Interviewer: The target is a DUF1840 domain-containing protein: MLVKFESPSSGPFITTQSVAEQLVKAMGKSDSLEGIIVSKEVKKTIQKLELKVRLEKNELEYSEKSKVKFSQRAFPLIKMLKRAELKNEFIFWREI

The starting binder is a nanobody, numbered sequentially along its chain: QVQLQESGGGLVQAGGSLRLSCAASGSLSSILSIDWDRQAPGKQRELVATINRGGFTWYADSVKGRFTISRDNAKNTVYLQMNSLKPEDTAVYYCNAVRFDRSRTMQQYWGQGTQVTVSS

Computed backbone of the complex, before any changes:
């Protein structure tokens, strides 16, 4: 199953349900199949994701090098959120 | 309430082209994205192409370079131009539209589908 993340001024980001679950949880939301980050929540959401990226960076000094990083999975979503912040827009996701 | 009507399907030989249309009964300005999905016999429905309100697009790997999605807001219509058709493209093609209502509830609308048959 796939999940599509969307915002009015960005191209869509489509990923697997398991990756979407990680991203949605890191954004502080519980429903990986459907949801929204309204414009006033966008800045805080960026901060949450970037904190997890920093924490991952510290852990990887001592862990397996072949593991796909959270930062790699999150990058398209962080980019979408930053554009939404600039444009005072929202983002949303849904199962497809 | 949004109603979607697909048209433009039919029978075509491999290598041929078809253009599908998805006409909306409501204004496209309230629609956040429109997808084309397809379902072949015995298979699950799959996302083929999407276009959002800002004009950004996405295509499934199986159709990249052959299919083009576009949007005409004046006509309230989304198109799927399908070139270099293969027998594997044979399916019922559906359009799907997404918007949020006043209570921020996600609303999805589906057309009835149009048959595309590609003969070898």
């Amino acid at each position: 199953m796939l999940v599509k993340f969307e915002s009015p001024s960005s191209g869509p980001f489509i990923t697997t349900q398991s990756v979407a679950e990680q991203l949605v949880k890191a954004m502080g939301k519980s429903d990986s199949l459907e949801g929204i980050i309204v414009s006033k929540e966008v800045k805080k959401t960026i901060q949450k994701l970037e904190l997890k990226v920093r924490l991952e960076k510290n852990e990887l000094e001592y862990s397996e090098k072949s593991k796909v990083k959270f930062s790699q999975r999150a990058f398209p979503l962080i980019k979408m959120l930053k554009r939404a912040e600039l444009k005072n827009e929202f983002i949303f996701w849904r199962e497809i | 309430q949004v109603q979607l009507q697909e048209s433009g399907g039919g029978l075509v030989q491999a290598g041929g082209s078809l253009r599908l249309s998805c006409a909306a009964s409501g204004s496209l300005s309230s629609i956040l994205s429109i997808d084309w999905d397809r379902q072949a016999p015995g298979k699950q429905r799959e996302l083929v192409a999407t276009i959002n309100r800002g004009g950004f697009t996405w295509y499934a790997d199986s159709v990249k370079g052959r299919f083009t999605i576009s949007r005409d807001n004046a006509k309230n219509t989304v198109y799927l131009q399908m070139n270099s058709l293969k027998p594997e493209d044979t399916a019922v093609y559906y359009c799907n539209a997404v918007r949020f209502d006043r209570s921020r509830t996600m609303q999805q609308y589906w057309g009835q589908g149009t048959q595309v048959t590609v003969s070898s």

Designer: All structures and binding changes here are computed predictions, with no measurement to confirm them.

Interviewer: The first candidate is L32K+R53G+G54L+F56Y. The binder's Leu32, in CDR1, rests against target Phe90 and Phe92. In CDR2, Arg53 grazes target Pro8, Gly54 shares a backbone hydrogen bond with it, and Phe56 lies along target Ser9 to Gly11. What happens?

Designer: A large predicted loss, with no reliable placement on the target. A charged lysine may suit the aromatic patch poorly, but any of these substitutions could contribute.

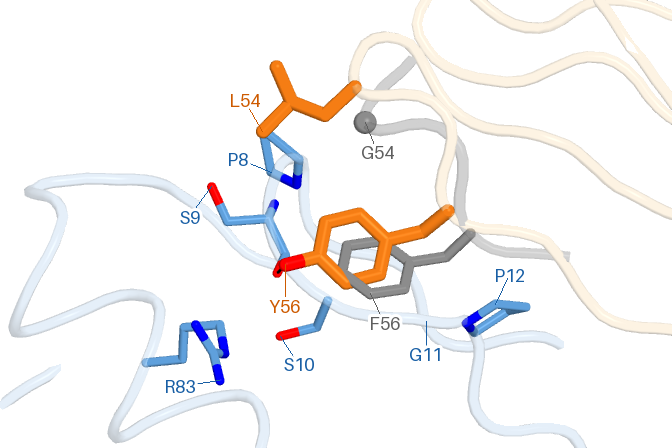
F56Y and G54L near target Pro8 to Pro12, with old side chains gray, new ones orange and target residues blue. These views use one predicted model apiece and draw its polar contacts as dashes; the text goes by what most predictions agree on, which may be fewer bonds.

Interviewer: What about F100D alone? The binder's Phe100, in CDR3, sits against target Ile36 and Phe92.

Designer: That brings a large predicted loss, and the binding geometry becomes uncertain. Aspartate probably fails to cover these hydrophobic residues, and its charge is costly to bury.

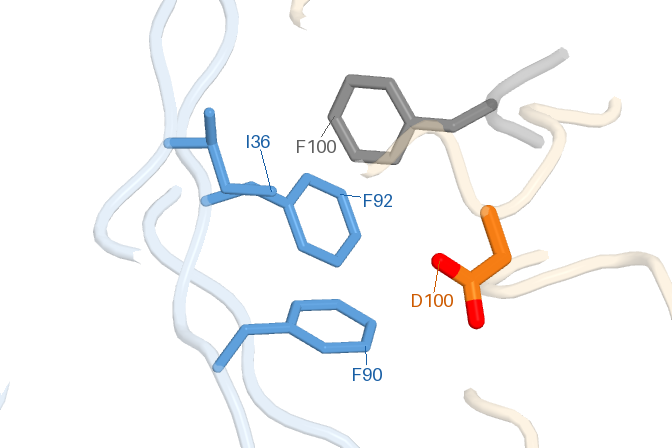
F100D laid onto the earlier pose, beside target Ile36, Phe90 and Phe92.

Interviewer: Next is S33L+R53S+V98A+F100L. Besides changing binder positions 53 and 100, it replaces CDR1's Ser33, which hydrogen-bonds to target Glu6, and CDR3's Val98, which leans on target Arg94.

Designer: The predicted loss is large, and no dependable complex emerges. Leucine cannot reproduce serine's hydrogen bond, and the smaller CDR3 side chains may leave gaps, though these effects cannot be separated.

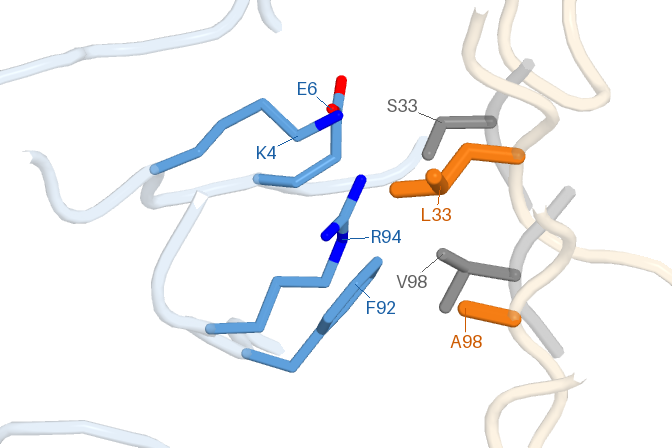
S33L and V98A with target Lys4, Glu6, Phe92 and Arg94.

Interviewer: And L32E+D35T+G54R+Q108H? Along with Leu32 and Gly54, the binder changes Asp35 in CDR1, which forms salt bridges with target Lys4 and Arg94, and Gln108 in CDR3, which just brushes that arginine.

Designer: Another large predicted loss, without a trustworthy pose. Plausible causes include removing the charge that pairs with those basic residues and putting glutamate against the target's phenylalanines.

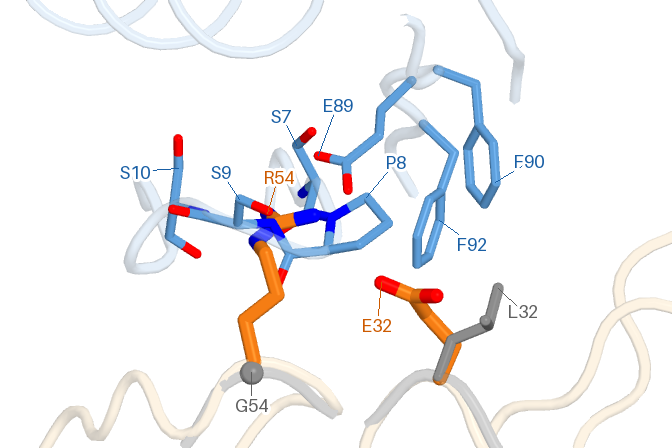
L32E and G54R laid onto the earlier pose, near target Pro8, Phe90 and Phe92.

Interviewer: How does L32I+S33T+F56Y+F100Y fare? The binder's Leu32 and Phe100 cover the patch around target Phe92, its Ser33 bonds to target Glu6, and its Phe56 follows the target's Ser9 loop.

Designer: Predicted binding is essentially unchanged, so the starting design stays. Ile32 keeps the aromatic contacts and adds target Pro8, Thr33 both bonds to and presses against Glu6, and Tyr56 adds a hydrogen bond to the Ser9 backbone. Tyr100 keeps its predecessor's partners, while binder Val98 reaches Phe92. Similar chemistry seems tolerated, but extra contacts need not bring a gain.

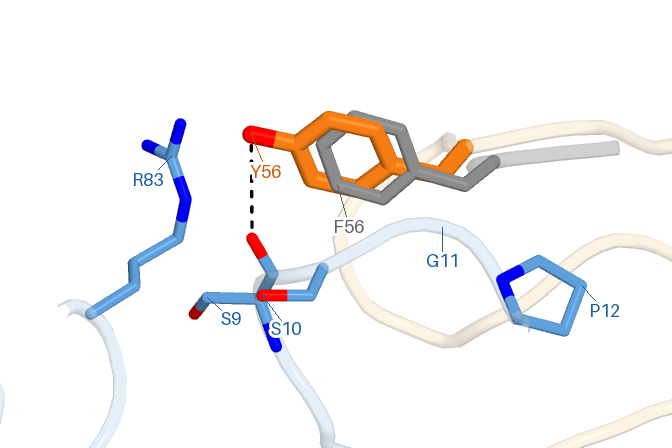
F56Y beside target Ser9 to Pro12 and Arg83.

Interviewer: Then comes D35K+R53G+G54D+F56Y, changing the binder's salt-bridging aspartate and CDR2 residues along target Pro8 to Gly11.

Designer: It gives a large predicted loss and no credible docking arrangement. Lysine at binder position 35 would face target Lys4 and Arg94, so repulsion is a reasonable suspect, although the CDR2 substitutions may also matter.

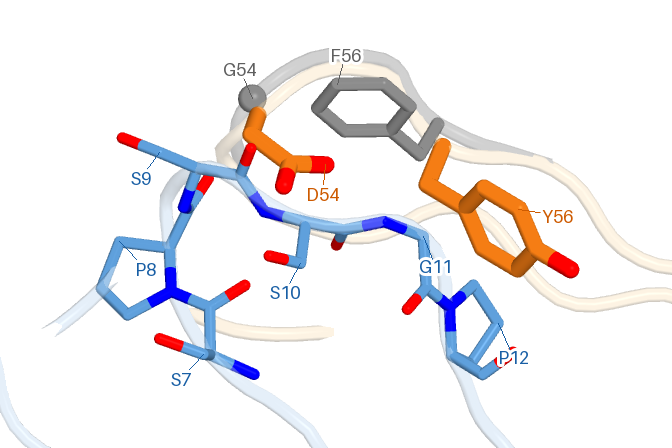
F56Y and G54D laid onto the earlier pose, along target Ser7 to Pro12.

Interviewer: What about S33R+V98E+R104L+M106N? Binder Ser33 and Val98 meet target Glu6 and Arg94, respectively. Further along CDR3, Arg104 touches target Val38, and Met106 lies against target Glu34 and Arg94.

Designer: A large loss is predicted, with the pose unresolved. Arg33 and Glu98 might look like charge partners for the target, but perhaps they cannot fit where small side chains sat. The other substitutions cloud that reading.

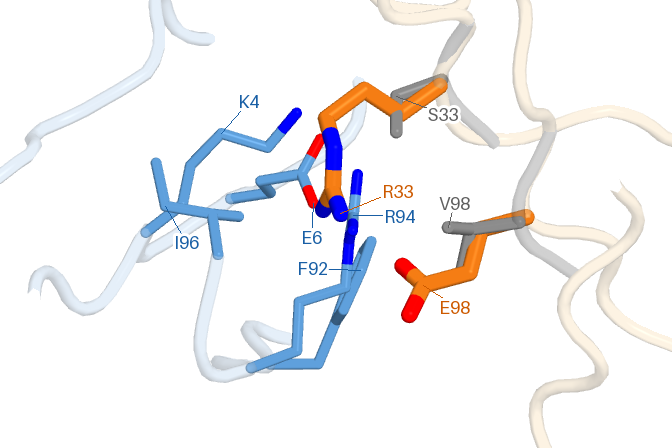
S33R and V98E laid onto the earlier pose, near target Glu6, Phe92 and Arg94.

Interviewer: And V98D alone, replacing the binder valine that rests against target Arg94?

Designer: This also produces a large predicted loss, leaving no clear pose. A nearby arginine does not guarantee a useful salt bridge. Arg94 already pairs with binder Asp35, and probably favors nonpolar support here over another acid.

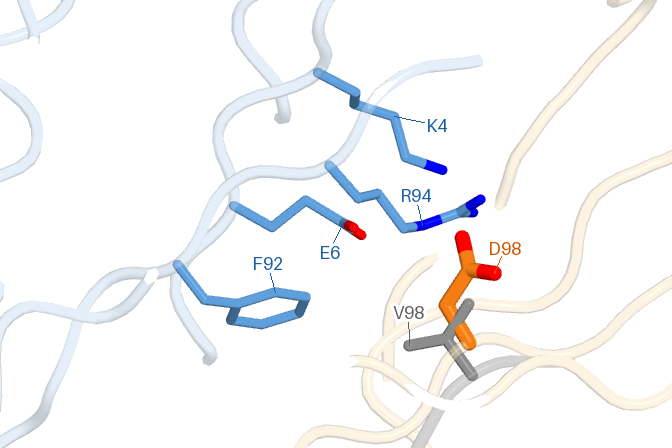
V98D laid onto the earlier pose, among target Lys4, Glu6, Phe92 and Arg94.

Interviewer: Next, S33T+R104G changes the binder serine bonded to target Glu6 and the binder arginine touching target Val38.

Designer: That is a predicted gain, and it becomes the best design so far. Thr33 keeps the hydrogen bond and adds packing against Glu6. Gly104 makes no lasting contact, and binder Gly54 loses its backbone bond to target Pro8. Threonine's extra methyl may help, but it also appeared in the candidate with no net change, so removing arginine could matter too.

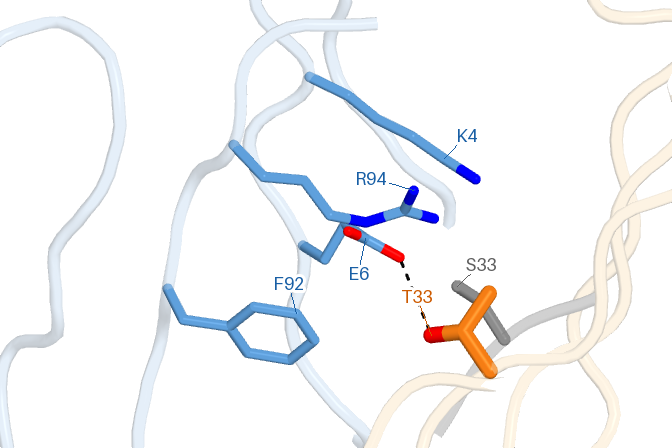
S33T with target Lys4, Glu6, Phe92 and Arg94.

Interviewer: With those carried forward, consider D35G+T50V+F56V+Q108R. The binder's Thr50, in CDR2, hydrogen-bonds to target Lys4 and touches target Pro12. Binder Asp35 still makes its salt bridges, Phe56 lines the target loop, and Gln108 skims target Arg94.

Designer: The result is a large predicted loss with no settled placement. Target Lys4 would lose both its salt bridge and its hydrogen bond, which may explain some of it.

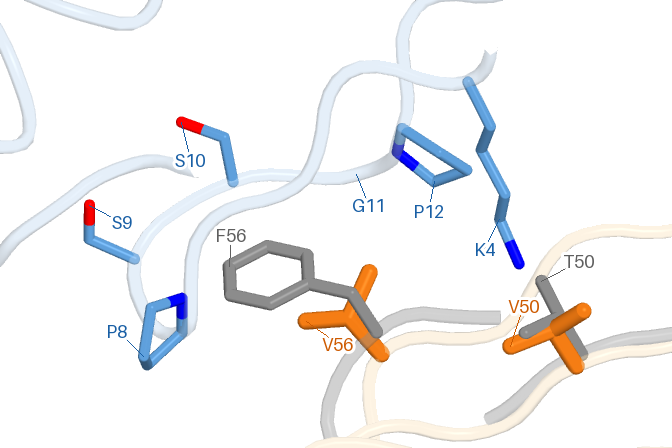
F56V and T50V laid onto the earlier pose, near target Lys4 and Pro8 to Pro12.

Interviewer: How about T33V+T50V+G54E+M106G? The binder's threonines bond to target Glu6 and Lys4, its Gly54 now only grazes target Pro8, and its Met106 covers target Glu34 and Arg94.

Designer: Again the predicted loss is large and the geometry unreliable. Valine resembles threonine in shape but lacks its hydroxyl, so the missing hydrogen bonds are suspects, as is removal of the methionine's packing.

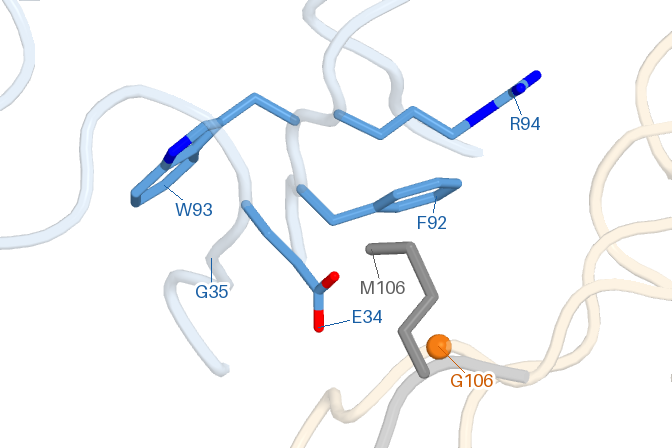
M106G laid onto the earlier pose, beside target Glu34, Phe92 and Arg94.

Interviewer: What does R53V do? The binder's Arg53 makes only glancing contact with target Pro8, Glu89 and Phe90.

Designer: It yields a predicted gain and joins the best design so far. Val53 settles against Pro8. A compact nonpolar side chain probably matches the proline ring better than a long, flexible, charged one.

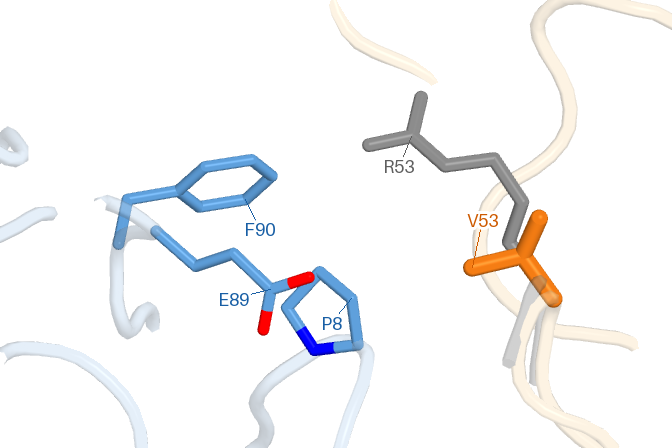
R53V near target Pro8, Glu89 and Phe90.

Interviewer: From there, T33I+F56S replaces the binder threonine bonded to target Glu6 and the binder ring lying along target Ser9 to Gly11.

Designer: A large predicted loss follows, with no convincing complex. Every candidate lacking a hydroxyl at binder position 33 has fared badly, though always with other substitutions. Here, serine at 56 may also leave the target loop uncovered.

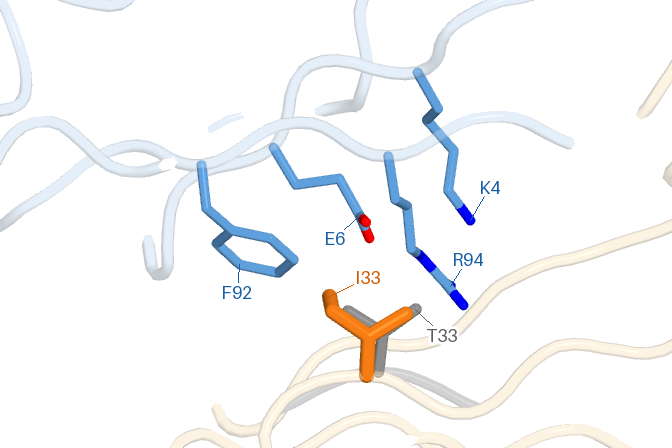
T33I beside target Lys4, Glu6, Phe92 and Arg94.

Interviewer: Next is T50H+N52G+G54K+N96Q. Binder Thr50 bonds to target Lys4, and binder Asn52 to the backbone of target Ser7 and Ser10. The binder's Gly54 again shows its bond to target Pro8, and its Asn96, in CDR3, bonds to target Arg94.

Designer: It is a large predicted loss, although a pose is still discernible. His50 and Gln96 keep their hydrogen bonds. Lys54 trades the backbone bond for packing against target Pro8 and Ser9 and a salt bridge to target Glu89, while Gly52 has no stable contact. The lost bonds to the loop's backbone may outweigh the new salt bridge.

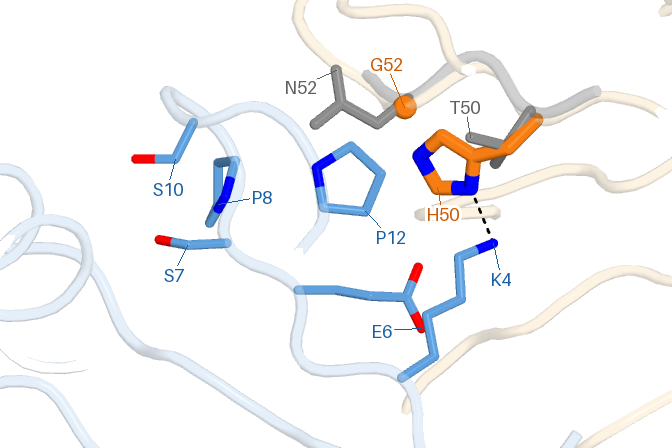
T50H and N52G near target Lys4, Ser7, Ser10 and Pro12.

Interviewer: And V53Q, where the binder's valine sits against target Pro8?

Designer: That gives a predicted loss, so valine stays. Glutamine finds no consistent contact, supporting the idea that nonpolar packing against the proline is useful.

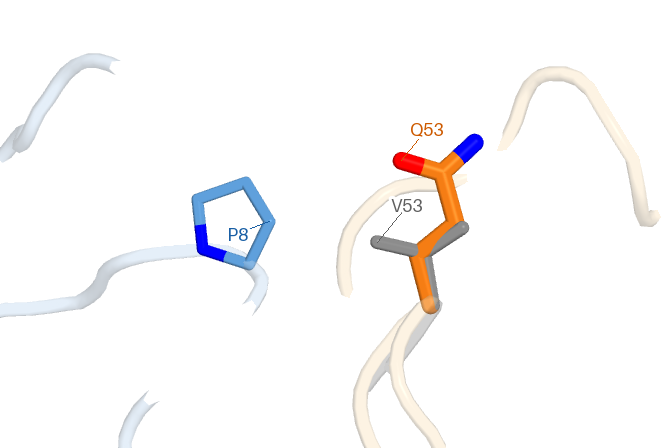
V53Q beside target Pro8.

Interviewer: What about F100K+M106L? Binder Phe100 covers target Ile36 and Phe92, while binder Met106 now touches target Glu34, Phe92 and Arg94.

Designer: A loss is predicted. Lys100 retains Ile36 but leaves Phe92, Leu106 no longer reaches Arg94, and binder Asn96 loses its bond to that arginine. Thinner coverage of this target strand is a likely cause, though neither substitution is isolated.

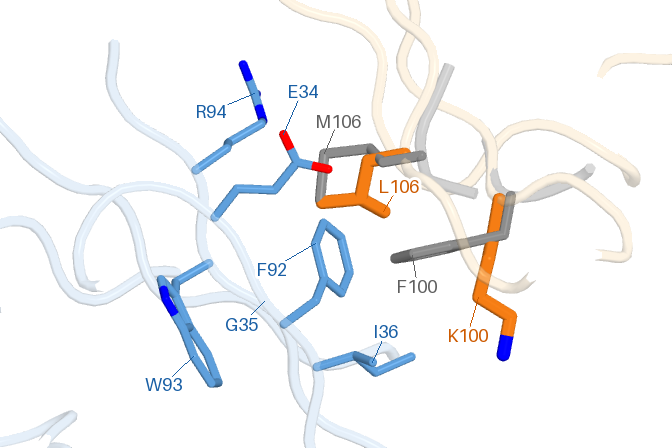
M106L and F100K with target Glu34, Ile36, Phe92 and Arg94.

Interviewer: Then D35F+F56W, at the binder's salt bridges to target Lys4 and Arg94 and its contact with target Ser9 to Gly11?

Designer: This candidate shows a large predicted loss and cannot be placed reliably. Tryptophan might crowd the loop, but losing Asp35 is a feature shared with several other large losses, suggesting that its charge matters.

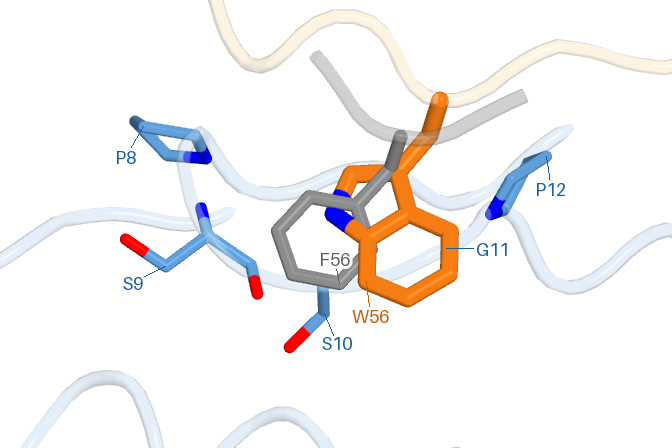
F56W along target Pro8 to Pro12.

Interviewer: How does G54S+F56I+F100I+G104M fare? In the binder, Gly54 bonds to target Pro8, Phe56 lines the adjoining loop, Phe100 covers target Ile36 and Phe92, and Gly104 has no regular partner.

Designer: It brings a predicted gain, and the substitutions are kept. Ser54 hydrogen-bonds to the Pro8 backbone, and Ile56 touches target Ser9 and Ser10. Ile100 adds target Phe90 to the existing contacts, and Met104 reaches target Ile36, Val38 and Phe90. Elsewhere, binder Asn52 gains a bond to the Pro8 backbone, and framework Leu47 meets target Lys4. Fuller coverage of the hydrophobic patch is a plausible reason, but no single substitution can take the credit.

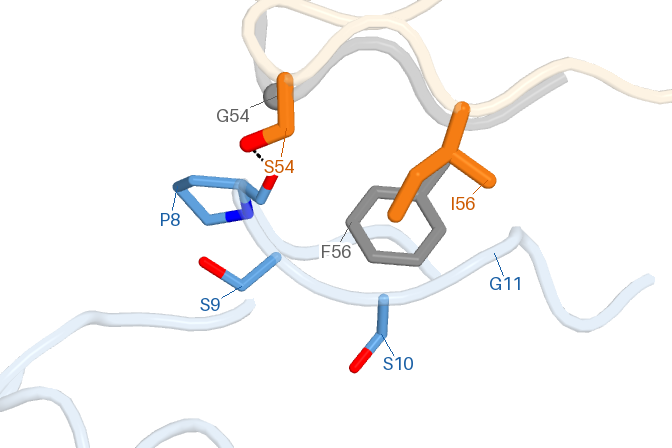
F56I and G54S beside target Pro8 to Gly11.

Interviewer: Which design is best overall?

Designer: The one carrying S33T+R53V+G54S+F56I+F100I+R104M, a large predicted gain over the start with a confidently modelled interface: QVQLQESGGGLVQAGGSLRLSCAASGSLSSILTIDWDRQAPGKQRELVATINVSGITWYADSVKGRFTISRDNAKNTVYLQMNSLKPEDTAVYYCNAVRIDRSMTMQQYWGQGTQVTVSS

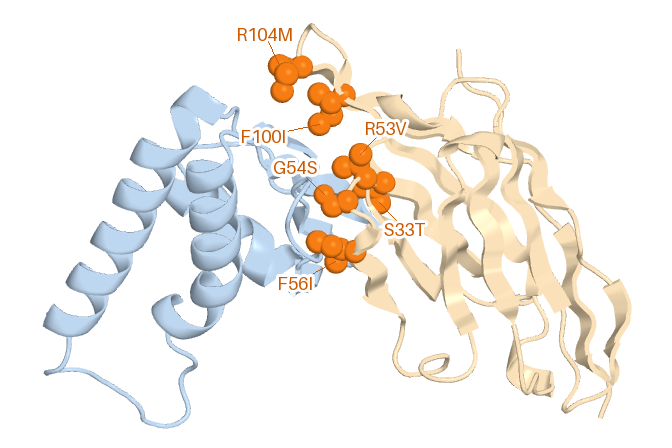
The whole final complex, with the target pale blue, the binder pale orange and side chains that differ from the start as orange spheres.

Interviewer: What does this target want from a binder?

Designer: The predictions favor polar anchors beside hydrophobic cover. On the binder, that means aspartate at 35 for target Lys4 and Arg94, small hydroxyl side chains at 33 and 50 for target Glu6 and Lys4, and hydrogen bonds from Asn96 to target Arg94 and from Asn52 and a small residue at 54 to the target's Pro8 loop. These preferences are inferred from contacts and combined substitutions.

Single substitutions argue more directly for nonpolar side chains at binder positions 53, 98 and 100. The favored design sets Val53 against target Pro8, supports target Arg94 with Val98 and Met106, and lines the loop with Ile56. Its Leu32, Ile100 and Met104 together cover target Ile36, Val38, Phe90 and Phe92. The predictions disfavor acids at binder positions 98 and 100, long polar residues at 53, and combinations that remove the polar anchors.